User: What chemical problem does this site pose? The target is a Gilvibacter sensor of an ECF-type sigma factor, possibly one domain of it, and the binder is an antibody Fv.

Target: MKKFYYILLLSFMLIGFSADAQRQRPNPGEIEAQKTAFITNNLDLTPEQAQKFWPIYNASEKRMESIRRQQREALMKVRLNGGAVSDSEAWDLIENLMSWEQSMLDERKNLVAQLKGVVTPQQILKLKRAEEEFKRRLLQAMQRRRKN

Starting Fv: VH: EVQLQQSGPELVQPGASVKISCKTSGYTFTDYMMHWVKQSHGKSLEWIGGIQPGNDSKSYKQSFKDKATLTVDKSSSTAYMELNSLTSEDSAVYYCATKAFAYWGQGTLVTVSA VL: DILLTQSPAILSVSPGERVSFSCRASQSIGFILHWFQQRINGSPRLLIEYADTLASGIPSRFSGSGSGTDFTLTINSVESEDIADYYCQQVFKWPYTFGSGTKLEIK

Expert: The binder must cover a mostly helical surface where the hydrophobic F38 and F134 sit among polar and charged residues, including N41, D44, K126, R137 and R144. All structures and binding effects here are computed, not measured. Binder residues carry VH or VL, target residues have no prefix, and numbering is sequential along each chain. Each round is compared with the parent sequence, the best design so far.

User: VL D52 in CDR-L2 forms a salt bridge with R144, and VL V91 in CDR-L3 meets N41 through its side chain and a backbone hydrogen bond. Evaluate the effect of VL D52E/V91Y on affinity.

Expert: Predicted affinity decreases sharply. No reliable binding pose emerges, and neither swap can be blamed alone.

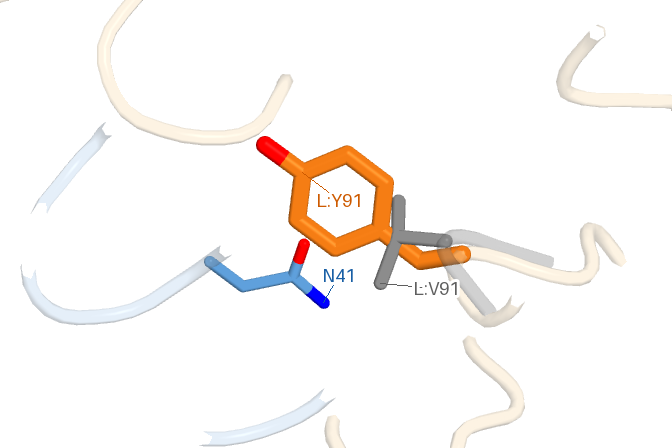
VL V91Y beside N41, with the old side chain gray, the new one orange and target residues blue. The close-ups each come from a single predicted structure, whose polar contacts are dashed; the text goes by what most predictions agree on, which may be fewer bonds.

User: VL G30 in CDR-L1 grazes Q34, while VL K93 in CDR-L3 has no consistent target contact. True or false: VL G30Y/K93I weakens binding.

Expert: True, predicted binding becomes far weaker. The Fv cannot be placed with confidence, so the cause remains open.

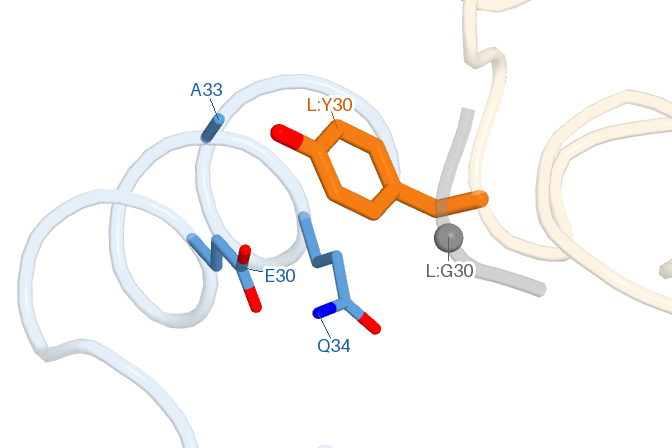
VL G30Y near E30, A33 and Q34.

User: VH S59 in CDR-H2 rests against P47. VL Y50 in CDR-L2 lies against F38 and R137 and hydrogen-bonds to N42. Is VH S59G/VL Y50I a gain or a loss?

Expert: Seemingly a wash in the predictions, so the parent sequence stays. The glycine only brushes P47, and the isoleucine contacts R137, with a backbone hydrogen bond, but leaves F38 and N42. New VH contacts with E48, Q49 and Q123 may compensate.

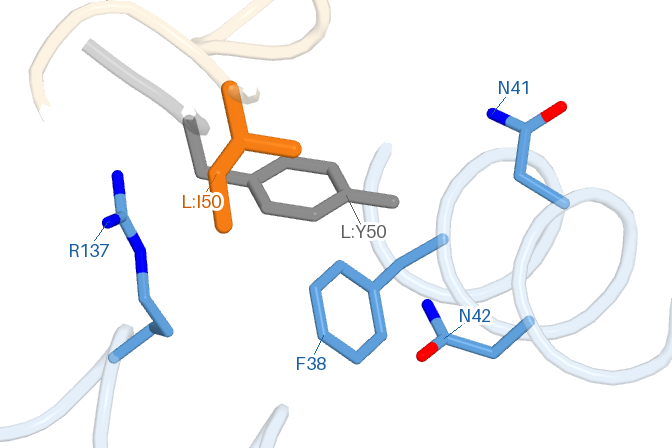
VL Y50I with F38, N41, N42 and R137.

User: VH Y32 in CDR-H1 just reaches D44 and K126. Evaluate VH Y32R.

Expert: Predicted affinity decreases. The arginine forms a salt bridge with D44 but sits near the positive K126, and VH D31 loses contact with Q122. Those costs may outweigh the new bridge.

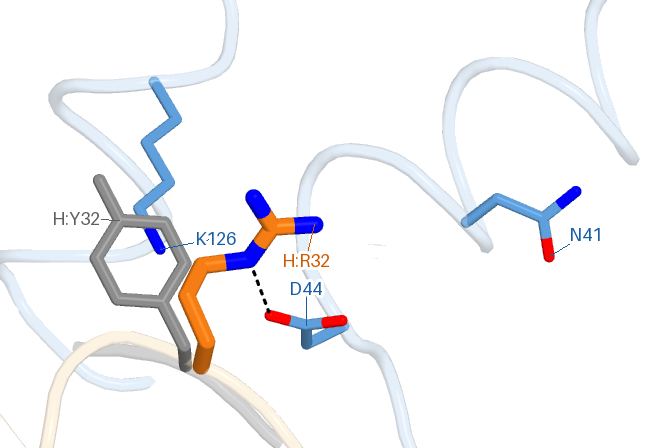
VH Y32R with N41, D44 and K126.

User: True or false: VL Y50M, replacing the ring against F38 and R137, weakens binding.

Expert: True, modelled binding is far weaker, with no dependable pose to show why.

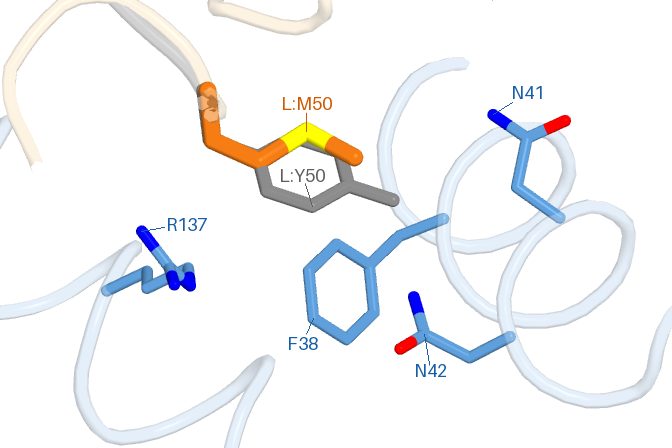
VL Y50M laid onto the earlier design's pose, with F38, N41, N42 and R137.

User: Is VL Y50L, at that same tyrosine, a gain or a loss?

Expert: Seemingly a large predicted loss, again with an uncertain pose. Aliphatic side chains may replace the broad ring poorly, although isoleucine is tolerated alongside VH S59G.

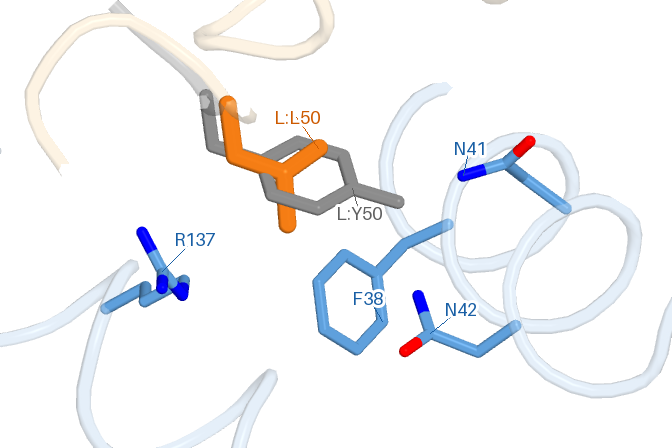
VL Y50L among F38, N41, N42 and R137.

User: VL I32 in CDR-L1 sits against A37 and F38, and VL D52 pairs with R144. Evaluate VL I32V/D52P.

Expert: Computed affinity falls steeply, and no trustworthy pose results. Valine offers less hydrophobic surface, and proline removes a charge and constrains the backbone, so either could contribute.

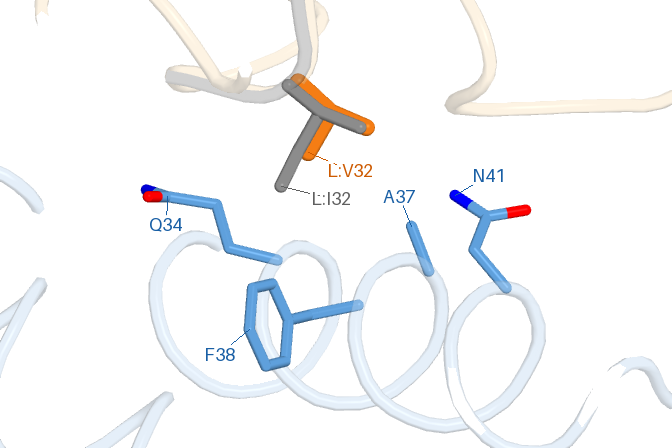
VL I32V with Q34, A37, F38 and N41.

User: True or false: VL D52Y, replacing that partner of R144, weakens binding.

Expert: False, predicted binding strengthens, and this becomes the parent sequence. The tyrosine lies along Q140, A141 and R144. VL F31 gives up F38 but gains L138, A141 and a backbone hydrogen bond to Q34. Covering more of this helix appears to be worth more than the salt bridge.

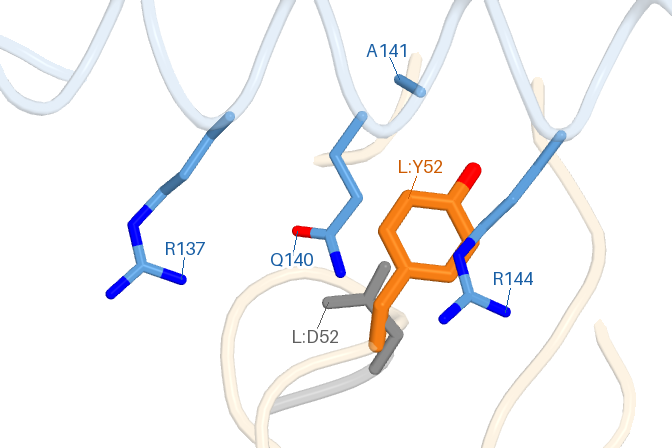
VL D52Y with R137, Q140, A141 and R144.

User: VH Y32 still only skims D44 and K126. Is VH Y32N a gain or a loss?

Expert: Seemingly a loss in predicted binding. Asparagine makes the same faint contacts, but VH M33 loses its backbone hydrogen bond to D44. The tyrosine may help position this loop.

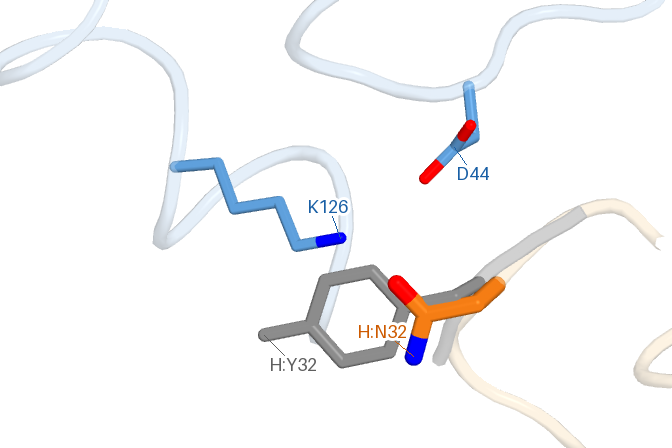
VH Y32N near D44 and K126.

User: VL Y52 covers Q140, A141 and R144. Evaluate VL Y52F.

Expert: There is no discernible effect on predicted affinity, and tyrosine stays. Phenylalanine meets the same residues, suggesting that the hydroxyl is dispensable.

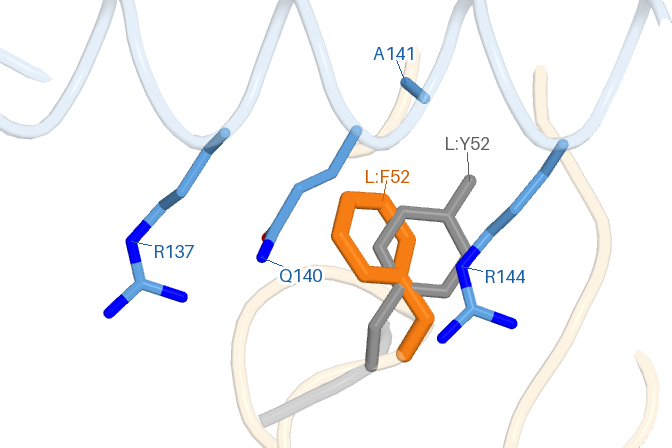
VL Y52F with R137, Q140, A141 and R144.

User: True or false: VL Y52M, on that same patch, weakens binding.

Expert: True, it is predicted to weaken. Methionine reaches the same residues and VL F31 regains F38, but VL I32 loses Q34 and VL S67 loses a hydrogen bond to R145. A flat ring probably seats this region better than a flexible chain.

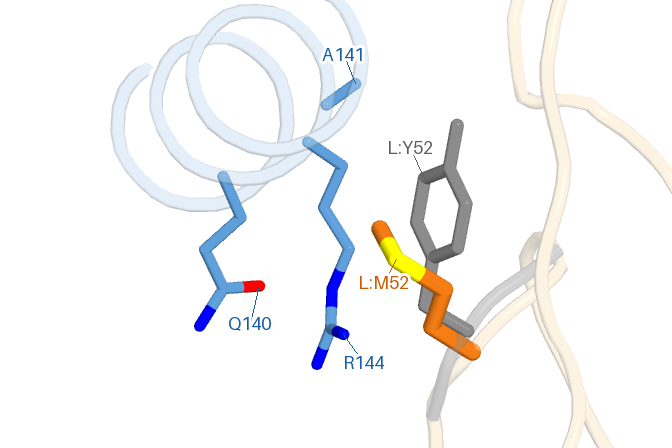
VL Y52M with Q140, A141 and R144.

User: VH D31 in CDR-H1 has a backbone hydrogen bond to K126. Is VH D31V a gain or a loss?

Expert: Seemingly a loss, as modelled. The hydrogen bond survives, so the contacts do not explain it. Perhaps a negative charge near K126 helps.

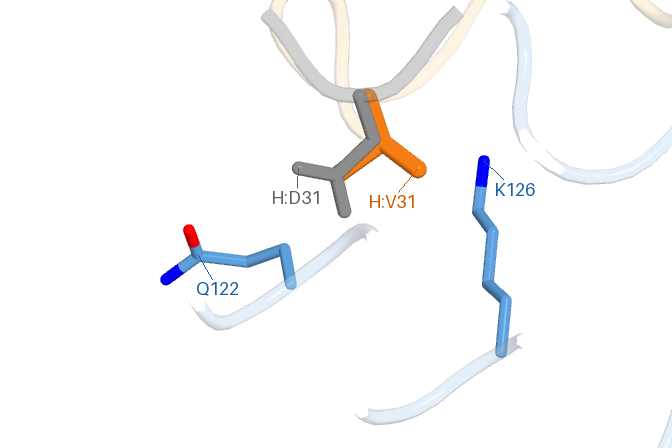
VH D31V near Q122 and K126.

User: VH S57 in CDR-H2 touches and hydrogen-bonds to T46. VL F31 in CDR-L1 nestles among Q34, F134, R137, L138 and A141. Evaluate VH S57N/VL F31L.

Expert: Predicted affinity decreases greatly. The asparagine touches T46 without the hydrogen bond, and the leucine keeps only the backbone bond to Q34. New hydrogen bonds from VH Q52 to D44 and Q49 do not offset this. Lost aromatic packing is a plausible cause, but the swaps are not separated.

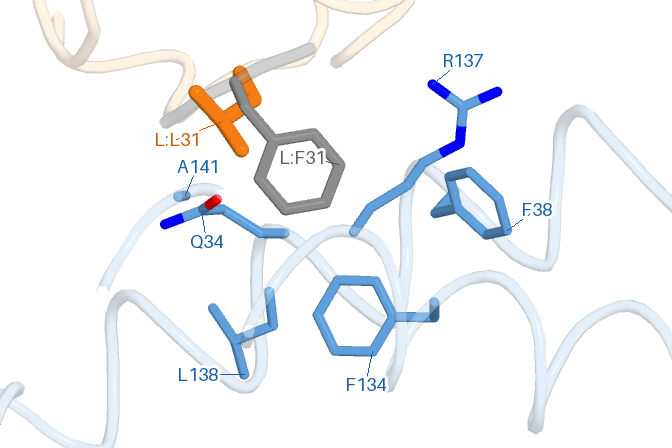
VL F31L with Q34, F38, F134, R137, L138 and A141.

User: VH Y32 grazes D44 and K126, while VL Y50 contacts F38, N42 and R137. True or false: VH Y32R/VL Y50W weakens binding.

Expert: False, computed binding strengthens, and both swaps enter the parent sequence. Tryptophan spans F38, N41 and R137, without the N42 bond. Arginine pairs with D44 and hydrogen-bonds to the N41 backbone. It remains near K126, but that lysine now forms a salt bridge with VH D31, possibly easing the repulsion. VL F31 also regains F38, while VH S57 loses its T46 hydrogen bond. Arginine alone is unfavorable in the starting design, so context seems to matter, and no round isolates the tryptophan.

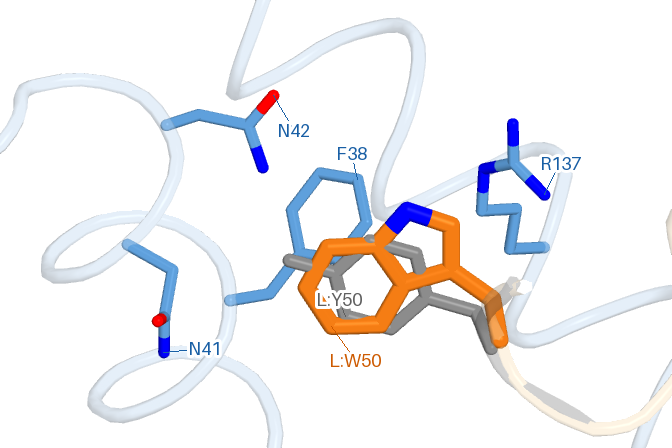
VL Y50W with F38, N41, N42 and R137.

User: VL V91 leans on N41 and has a backbone hydrogen bond to it. Is VL V91T a gain or a loss?

Expert: Seemingly a predicted gain, and it joins the parent sequence. Threonine keeps the backbone bond and adds a side-chain hydrogen bond to N41, while VL Y96 loses its own. A hydroxyl on a valine-sized residue probably suits the target's amide.

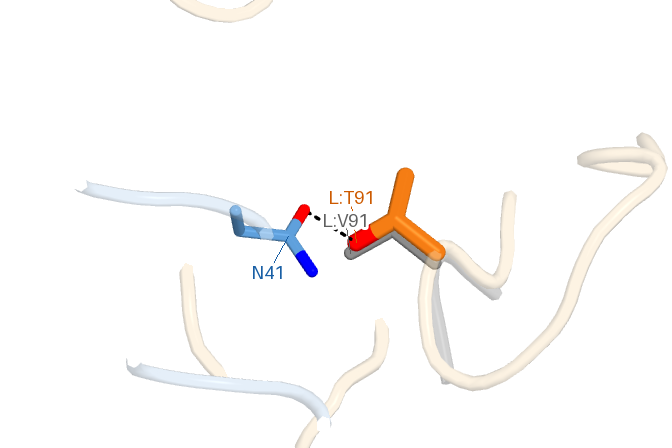
VL V91T beside N41.

User: Evaluate VL T91Q, which replaces that hydrogen-bonding partner of N41.

Expert: Predicted affinity decreases sharply. Glutamine loses those bonds and only brushes A37 and N41. The VH D31 salt bridge and the VH N55 contact with T120 also disappear. The longer side chain may fit poorly and shift the Fv.

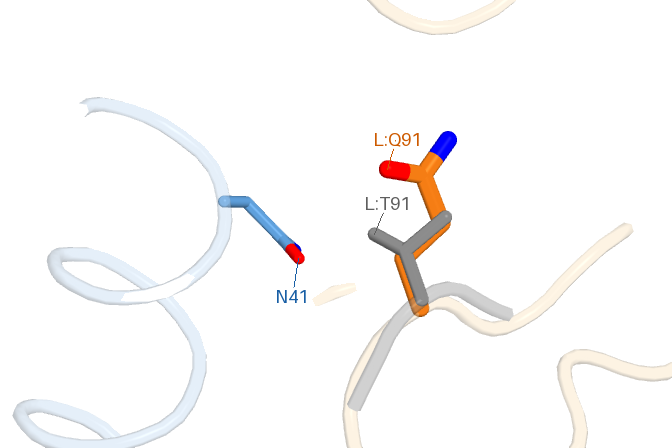
VL T91Q beside N41.

User: Which design is best overall?

Expert: The one carrying VH Y32R/VL Y50W/VL D52Y/VL V91T. It is predicted to bind far better than the start, with moderate confidence in its interface.

Final Fv: VH: EVQLQQSGPELVQPGASVKISCKTSGYTFTDRMMHWVKQSHGKSLEWIGGIQPGNDSKSYKQSFKDKATLTVDKSSSTAYMELNSLTSEDSAVYYCATKAFAYWGQGTLVTVSA VL: DILLTQSPAILSVSPGERVSFSCRASQSIGFILHWFQQRINGSPRLLIEWAYTLASGIPSRFSGSGSGTDFTLTINSVESEDIADYYCQQTFKWPYTFGSGTKLEIK

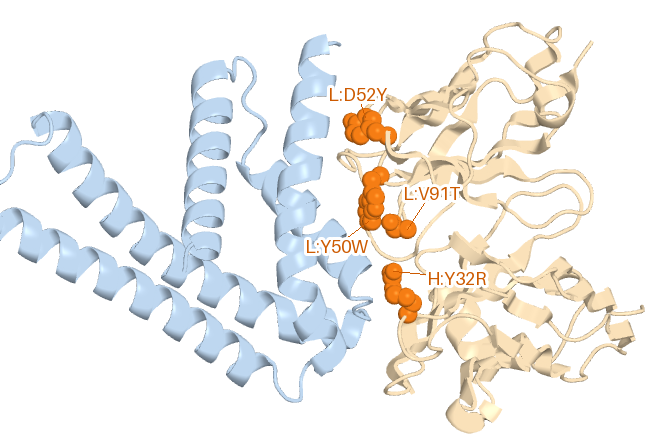
The final complex, with the target pale blue, the binder pale orange and side chains that differ from the start as orange spheres.

User: What does this target want from a binder?

Expert: The predictions favor aromatic rings against its helices: tyrosine or phenylalanine at VL 52 by A141 and R144, tryptophan at VL 50 over F38 and R137 when paired with VH R32, and probably phenylalanine at VL 31. They favor a compact hydrogen-bonding threonine at VL 91 for N41, and aspartate at VH 31 for K126. VL I32, VL F92, VL W94 and VH M33 also carry the modelled interface, though none is varied alone.

They disfavor methionine or leucine at VL 50, methionine at VL 52, glutamine at VL 91, valine at VH 31 and asparagine at VH 32. A new salt bridge does not guarantee a predicted gain, particularly with a like charge nearby.